Engineer: The target is the BRCT domain of replication factor C subunit 1 from Saccharomyces cerevisiae.

Target sequence: GKPNCLLGLTIVFTGVLPTLERGASEALAKRYGARVTKSISSKTSVVVLGDEAGPKKLEKIKQLKIKAIDEEGFKQLIAGMPAEGGDGEAA

Starting antibody Fv: VH: QVQLVQSGAEVKKPGASVKVSCKASGYTFTDYEINWVRQAPRQGLEWMGMIVPEEGEARYAQKFKDRVTMTRDTSTSTVYMELSSLRSEDTAVYYCARPNGEGGNQGGLKYWGQGTLVTVSS VL: DIVMTQTPLSLSVTPGQPASISCRSSESLLDLTGNNWLYWYLHKPGQPPQLLIYLASNRASGVPDRFSGSGSGTDFTLKISRVEAEDVGVYYCMQDYLPSLTFGGGTKVEIK

Predicted structure:
């Protein structure tokens, strides 16, 4: 991925992502310059949604009009971040 | 009332730098990003980047990332855009703009400065 | 970057007649909440751009109801139900998906 491609973005991860564990996804975001927070607020730039995100968090995302993308969208946002070829399964 | 007031017109030679200011009032300065958009003569609108005033972090369009620096001074509620290594094609009106609070924090750009003409000529 | 393509490049309209402007994005602007991150602006000479439509279909405050936006995904339309003299200018679509903003090339609207 390009250095600092996420600079200026505040990202929240919620729900269960298909391949990235929470710590790994947050570390990736921070490595490329994002601020990662646990709470959704008016300062949140984008939410990366996984399965089973709580209904109150989903309602807050809609109320605050925050962009929501999935894990694949997050990987594409980093641009050039390789998905490991034979490693499509969670460990 | 939200207001963005920019510094005055500038005339520069190729190779020089320009620093345009944008003073915000009528709202809490650190609550909203400030975007910079320019328009060259007979051209369309072109986004250059944005700055988050609370942290001072900026994100730039790929075209400008090696030549533009955006900064802010929270004590004066002012953002700055500096464009270096000026070329004739950088002649344009430069605007600062703030998002629309009605569409949430990431709404369209509703509040615009008056524009700053930068002319680059030999 | 997401490329925004507008058609037509220019439009001559008899006063009181409708106008329609098309905008196509190279990637979908629809997110998981059902919002399309697409905006419309009017830019008149000597003035800053004016926000008309946000999130594809919502009129900004103070914008007359003769302006409406529609579309989803990659194809969007701005309609003016009855063009008035004050509507003359260059119309731009803009995307604000991620990580950058890009504008369409503009559509000049004139009265004939």
């Amino acid at each position: 991925g390009k250095p600092n491609c996420l600079l200026g973005l505040t990202i929240v991860f919620t729900g269960v992502l298909p391949t990235l564990e929470r710590g790994a996804s947050e570390a990736l975001a921070k490595r490329y310059g994002a601020r990662v927070t646990k709470s959704i607020s008016s300062k949140t730039s984008v939410v990366v949604l996984g399965d089973e995100a709580g209904p109150k968090k989903l309602e807050k995302i809609k109320q605050l009009k925050i962009k929501a993308i999935d894990e694949e969208g997050f990987k594409q946002l980093i641009a050039g971040m390789p998905a490991e070829g034979g490693d499509g399964e969670a460990a | 009332q939200v207001q963005l007031v920019q510094s005055g017109a500038e005339v520069k030679k190729p190779g020089a730098s320009v620093k345009v200011s944008c003073k915000a009032s009528g709202y809490t300065f650190t609550d909203y990003e400030i975007n910079w958009v320019r328009q060259a003569p007979r051209q369309g609108l072109e986004w250059m980047g944005m700055i988050v005033p609370e942290e001072g972090e900026a994100r730039y369009a790929q075209k400008f990332k090696d030549r533009v620096t955006m900064t802010r001074d929270t004590s004066t509620s002012t953002v700055y855009m500096e464009l270096s290594s000026l070329r004739s094609e950088d002649t344009a009106v430069y605007y600062c703009a703030r998002p629309n609070g009605e569409g949430g924090n990431q709404g369209g750009l509703k509040y615009w400065g008056q524009g700053t003409l930068v002319t680059v000529s030999s | 970057d997401i490329v925004m393509t507008q058609t037509p490049l220019s439009l001559s309209v008899t006063p009181g007649q409708p106008a329609s402007i098309s905008c196509r994005s190279s990637e979908s602007l629809l997110d998981l909440t059902g919002n399309n991150w697409l905006y419309w602006y009017l830019h008149k000479p000597g003035q800053p751009p004016q926000l008309l439509i946000y999130l594809a279909s919502n009129r900004a405050s103070g914008v007359p109801d003769r302006f409406s936006g529609s579309g989803s995904g990659t194809d969007f339309t701005l309609k003016i139900s009855r063009v008035e003299a004050e509507d003359v200018g260059v119309y731009y679509c803009m995307q604000d998906y991620l990580p950058s903003l890009t504008f369409g090339g503009g559509t000049k609207v004139e009265i004939k």

Analyst: All structures and outcomes here are computed, with binding judged by a predicted interface score rather than by experiment.

Engineer: Numbering each chain sequentially, with H: for heavy, L: for light and no prefix for the target, how does H:V52I/L:D31N/L:L98Q fare?

Analyst: It is far inferior by the score, so the starting design remains the template, our best so far. L:L98 in CDR-L3 lay against L9, V46, K67 and L77, L:D31 hydrogen-bonded to the A68 backbone, and H:V52 grazed G8. The mutant cannot be placed reliably. Polar glutamine probably suits that largely hydrophobic patch poorly, but its effect is not isolated.

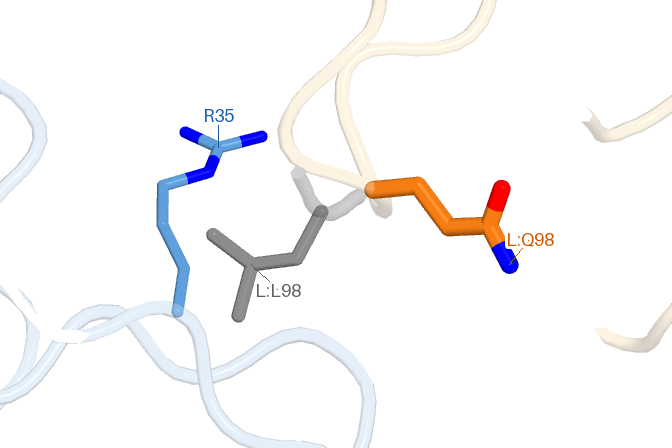
L:L98Q near target R35, with the old binder laid onto the new pose, the old side chain gray, the new one orange and the target blue. In every panel, a dashed line is a polar contact in that particular model; a bond that most other predictions lack is treated as absent in the text.

Engineer: What about H:T30E/H:Q106L/L:W37D?

Analyst: By the score, it is far inferior to the template. L:W37 in CDR-L1 covered K65, I66 and K67, H:Q106 bonded to the T44 and S45 backbones, and H:T30 brushed K43. No dependable pose emerges. Aspartate lacks tryptophan's broad face and leucine lacks glutamine's hydrogen-bonding amide, so either loss could matter.

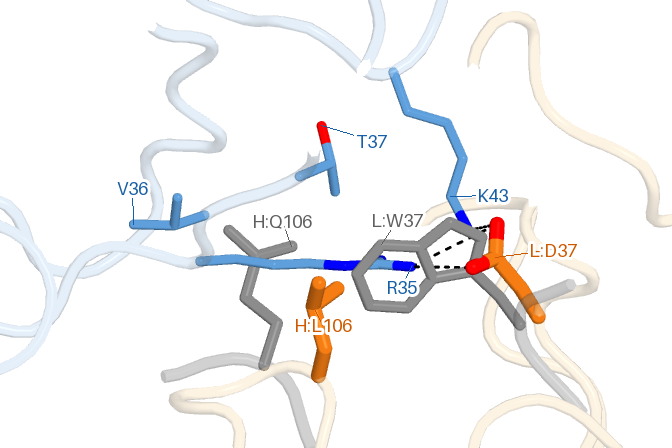
H:Q106L/L:W37D with target R35, V36, T37 and K43, the old binder laid onto the new pose.

Engineer: And H:V52Y/H:N105V/L:Y97Q?

Analyst: This design is also far inferior by the score. H:N105 bonded to the S42 backbone, while L:Y97 rested on I69 and bonded through its backbone to K67. The new placement is too uncertain to read. Losing the amide or the ring might hurt, as might crowding by H:Y52 near G8.

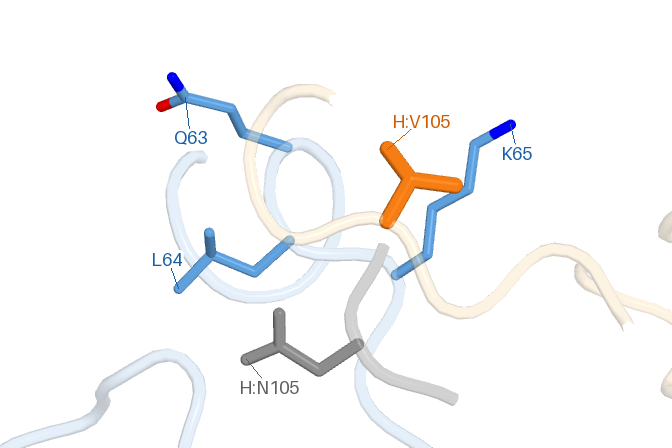
H:N105V with target Q63, L64 and K65, the old binder laid onto the new pose.

Engineer: What does H:E102D/L:D96N do in CDR-H3 and CDR-L3?

Analyst: It is superior by the score and becomes the template. H:D102 just reaches S42, where glutamate had no steady partner. L:N96 keeps the backbone hydrogen bond to K67 but gives up aspartate's salt bridge. The H:E54 bridge to K43 and the H:Q106 bond to S45 also go, so the contacts do not explain the gain.

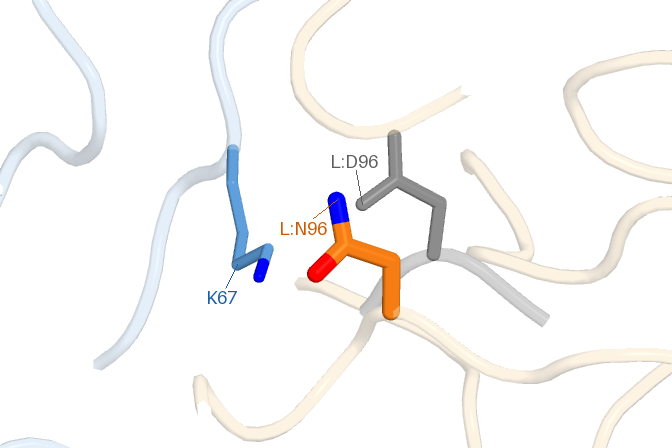
L:D96N beside target K67.

Engineer: On that template, how is H:Y32H/H:N105G/L:S100R?

Analyst: The score is about level, and the template stays. H:N105 only skimmed L64 and K65, whereas glycine bonds to both, backbone to backbone, and neighboring H:G104 does likewise with S42. L:R100 gains faint contact with Q76 and L77, and neither H:Y32 nor H:H32 holds the target. Extra hydrogen bonds need not improve predicted binding.

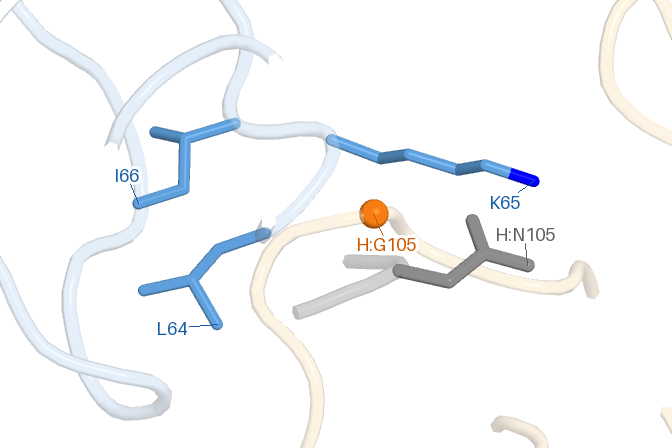
H:N105G with target L64, K65 and I66.

Engineer: What if the combination is H:N105G/L:Y97F/L:S100R?

Analyst: That is inferior by the score. The binder shifts, leaving H:G105 with only glancing contacts. L:F97 keeps the backbone bond to K67 but loses tyrosine's contact with I69, and L:R100 settles on P82. CDR-H2 loses its H:E57 and H:R59 contacts with L7. The rearrangement may matter more than any one side chain.

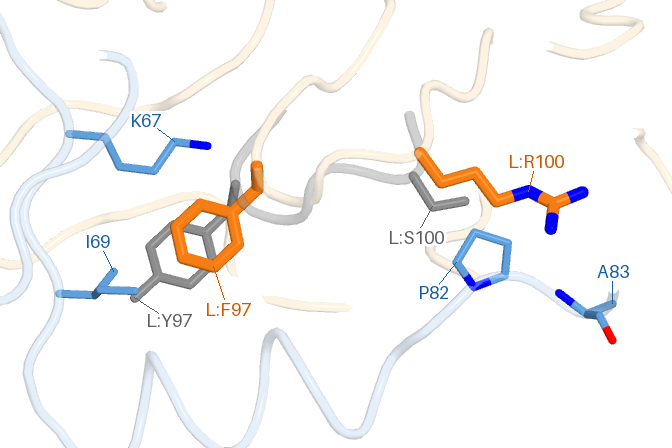
L:Y97F/L:S100R with target K67, I69, P82 and A83.

Engineer: How about H:A58V/H:G103V/H:G104E?

Analyst: It comes out inferior by the score. H:V58 and H:V103 merely graze L7 and L64 respectively, like the residues they replace. H:E104 lies against K65, which glycine only brushed, and H:D31 loses a salt bridge to K43. Replacing two glycines may restrict CDR-H3 for little return.

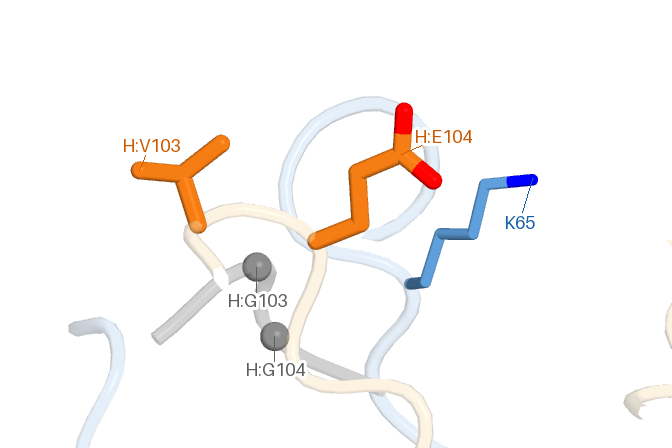
H:G103V/H:G104E near target K65, the old binder laid onto the new pose.

Engineer: What happens with H:E57K/H:N105G/H:K110D?

Analyst: This one is far superior by the score and is the new template. H:K57 in CDR-H2 rests on L7 as glutamate did, and H:M50 and H:V52 now join it. H:G105 remains marginal, but H:G104 gains a backbone-to-backbone bond with S42. Neither H:K110 nor H:D110 has a steady target contact. Better cover of hydrophobic L7 and a more pliable CDR-H3 are plausible reasons, although H:N105G brought no gain in its earlier combinations.

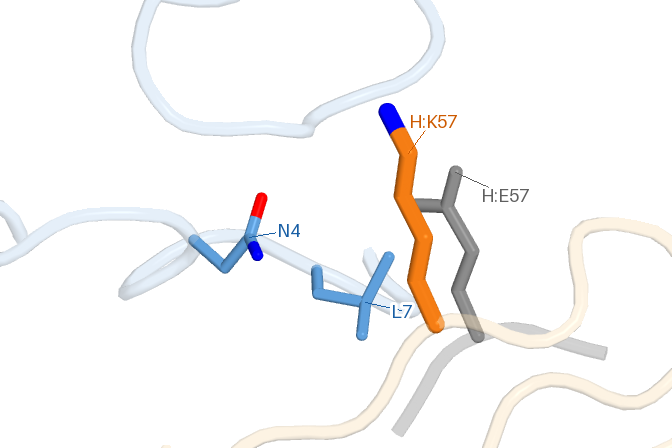
H:E57K with target N4 and L7.

Engineer: And adding H:E33N/L:Y97F/L:S100R to that?

Analyst: The design is slightly superior by the score, so all three carry forward. L:F97 keeps the K67 backbone bond and meets I69, which the template's tyrosine did not. L:P99 gains L9, while H:M50 lets go of L7. H:N33 still only brushes G8, and L:R100 just reaches L77. Hydrophobic packing by CDR-L3 may help, but the same light-chain pair appeared in an inferior design, so context seems to matter.

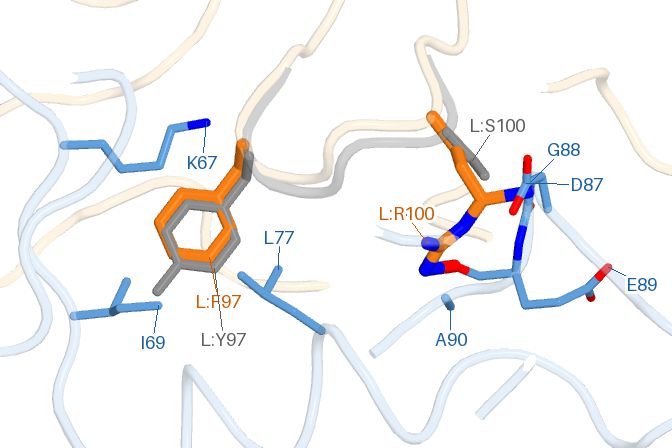
L:Y97F/L:S100R with target residues including K67, I69 and L77.

Engineer: H:G105N/L:N96D/L:R100S restores three starting residues. What follows?

Analyst: By the score, it is inferior to the template. In a shifted pose, H:N105 bonds to the G8 backbone and L:S100 meets M81. L:D96 keeps the K67 backbone bond without recovering the salt bridge. H:G104 loses its bonds to S42 and T44, and H:V52 leaves L7, which may outweigh new salt bridges to R35.

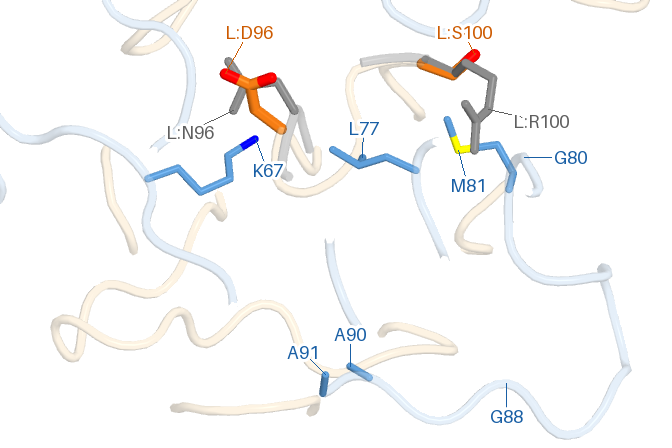
L:N96D/L:R100S with target residues including K67, L77 and M81.

Engineer: How does H:G103Y/L:R100Y compare?

Analyst: It is inferior by the score too. H:G103 sat lightly against T44, S45, K65 and I66, but tyrosine finds no steady partner. L:Y100 rests on M81 instead of brushing L77. The binder moves, again breaking the H:G104 bonds. Both designs with a larger residue in place of H:G103 fall behind, suggesting limited room, though neither isolates it.

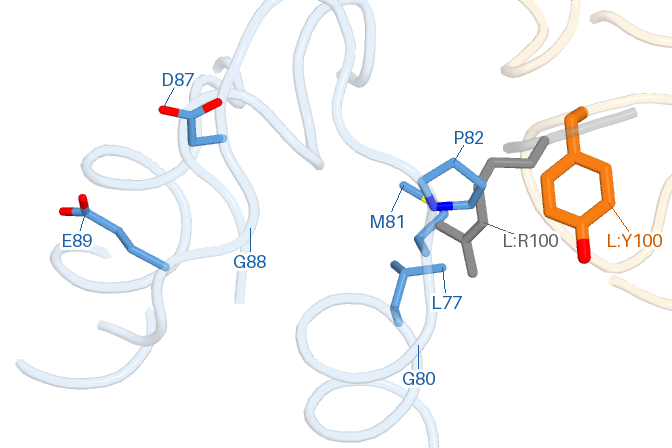
L:R100Y with target residues including L77, M81 and P82.

Engineer: What about L:W37Y/L:R100N?

Analyst: The score hardly moves, so the template is kept. L:Y37 trades tryptophan's packing on K65 and I66 for hydrogen bonds to the I66 and K67 backbones, and still lies against K67. H:D102 and L:Y54 pick up K65, while L:N100 and L:P99 lose touch with L77 and L9 respectively. Another aromatic residue seems tolerable in place of L:W37.

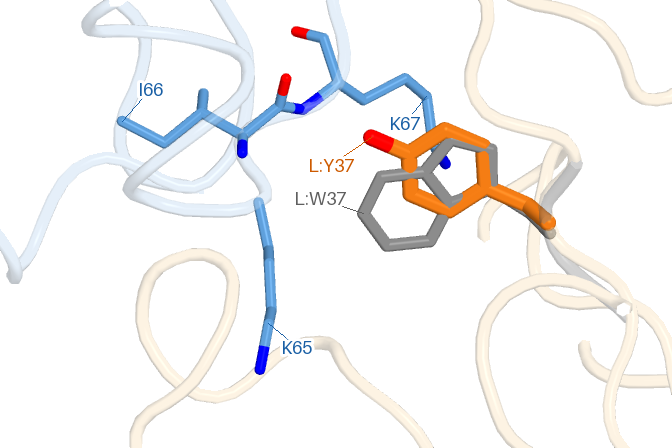
L:W37Y with target K65, I66 and K67.

Engineer: And L:L32V/L:L98F/L:P99I?

Analyst: That design is far inferior by the score. L:V32 retains leucine's contacts with L49, A68, I69 and D70, and L:F98 stays peripheral. L:I99 meets C5 where proline met L9. Elsewhere, H:V52 leaves L7, H:G104 loses S42 and L:L55 loses K65. Proline may have held CDR-L3 in a useful shape, but the local contacts hardly explain so large a drop.

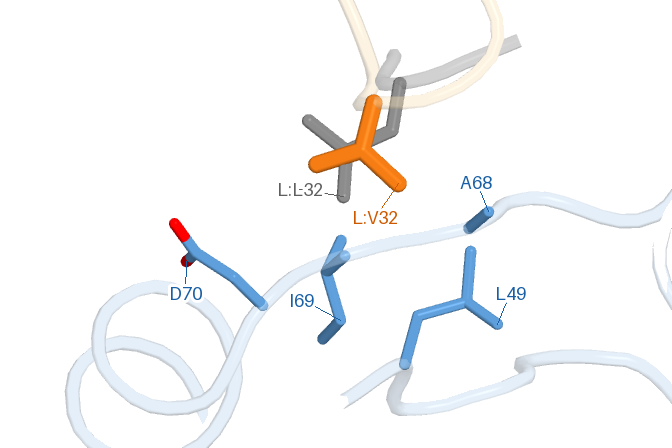
L:L32V with target L49, A68, I69 and D70.

Engineer: What comes of L:L55R/L:N96Q/L:P99Y?

Analyst: By the score, it is far inferior. L:L55 in CDR-L2 lay against K65, and arginine there brings two positive charges together, probably at a cost. L:Q96 keeps the K67 backbone bond. L:Y99 retains L9 and adds bonds to the C5, L6 and L7 backbones, yet the pose shifts and H:R59 loses its own bond to L7. Removing the proline may again contribute.

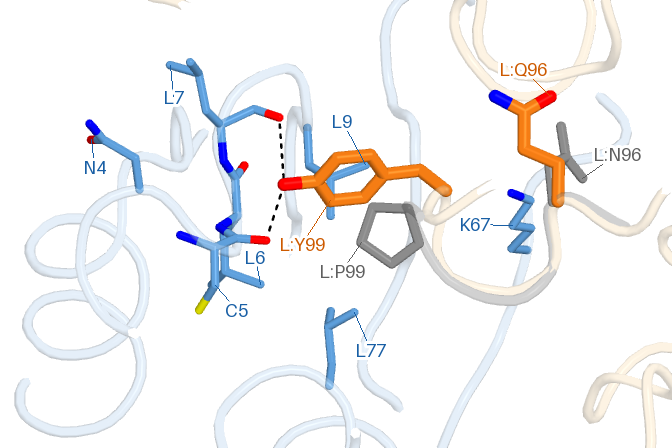
L:N96Q/L:P99Y with target residues including C5, L6, L7, L9 and K67.

Engineer: How does H:G104P/H:G105N/L:L30S do?

Analyst: It roughly ties by the score, leaving the template in place. In an altered pose, H:P104 exchanges glycine's backbone bonds for packing on L9. H:N105 bonds to K67 and the S45 backbone, where glycine had no steady contact, and L:S30, like leucine, stays off the target. The new contacts may offset the lost ones.

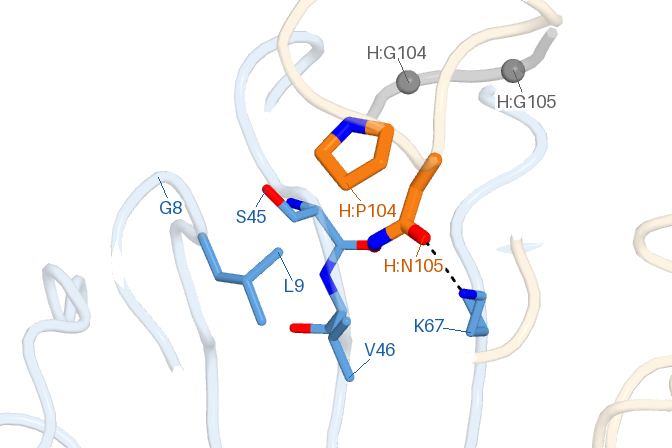
H:G104P/H:G105N with target G8, L9, S45, V46 and K67, the old binder laid onto the new pose.

Engineer: And H:G104M/H:G105F/L:T33I?

Analyst: It is about equal by the score, and the template stands. The binder repositions, with H:M104 losing the S42 and T44 bonds and H:F105 settling on S45. L:I33 extends threonine's K62 contact to I61 and A68, while L:W37 leaves K65. Added nonpolar packing may compensate for the missing hydrogen bonds.

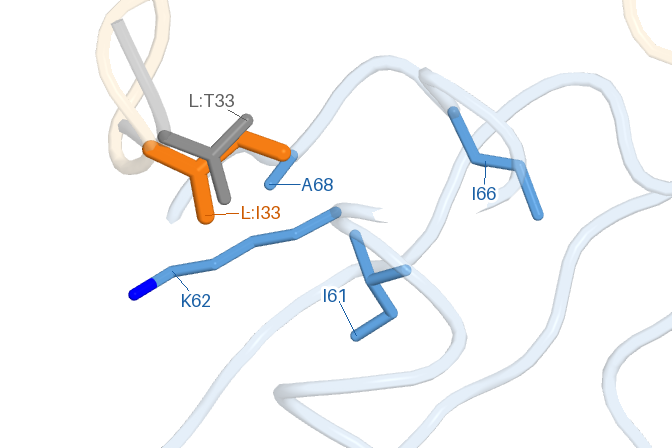
L:T33I with target I61, K62, I66 and A68.

Engineer: Which design is best overall?

Analyst: The one carrying H:E33N/H:E57K/H:E102D/H:N105G/H:K110D and L:D96N/L:Y97F/L:S100R. It is far superior to the start by the score, with a confidently predicted interface.

Its sequence: VH: QVQLVQSGAEVKKPGASVKVSCKASGYTFTDYNINWVRQAPRQGLEWMGMIVPEEGKARYAQKFKDRVTMTRDTSTSTVYMELSSLRSEDTAVYYCARPNGDGGGQGGLDYWGQGTLVTVSS VL: DIVMTQTPLSLSVTPGQPASISCRSSESLLDLTGNNWLYWYLHKPGQPPQLLIYLASNRASGVPDRFSGSGSGTDFTLKISRVEAEDVGVYYCMQNFLPRLTFGGGTKVEIK

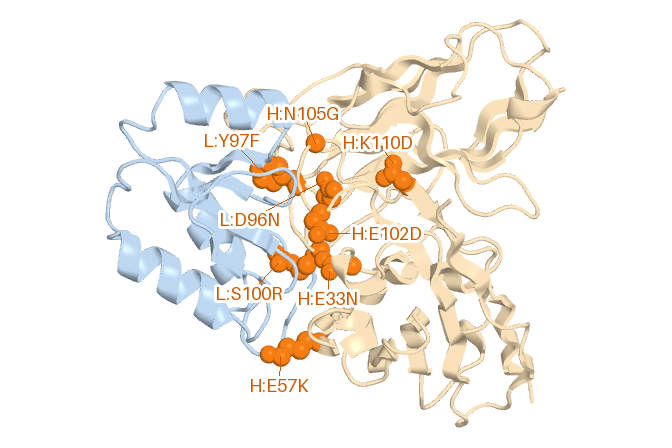
The final complex, with the target pale blue, the binder pale orange and side chains that differ from the start as orange spheres.

Engineer: What does this target want from a binder?

Analyst: The predictions favor a light chain that follows the target from K65 to D70, combining backbone hydrogen bonds with nonpolar packing. L:D31 and L:L32 bond to A68, with the leucine also covering L49 and I69. An aromatic residue such as L:W37 lies along K67, uncharged L:L55 meets K65, and L:N96 and L:F97 bond through their backbones to K67, the ring resting on I69. A salt bridge to K67 appears dispensable.

They also favor covering L9 with L:P99, and L7 with H:V52 and H:K57, while H:R59 bonds to the L7 backbone. A glycine-rich CDR-H3 appears to help H:G104 pair with S42 and T44, although larger residues replacing H:G104 and H:G105 together can draw level in other poses.

With the caution that every mutation came in a group, the predictions argue against a positive charge replacing L:L55, aspartate replacing L:W37, bulk at H:G103, and giving up L:L98 or L:P99. New salt bridges to R35 do not appear to make up for disturbing the contacts at L7 and S42.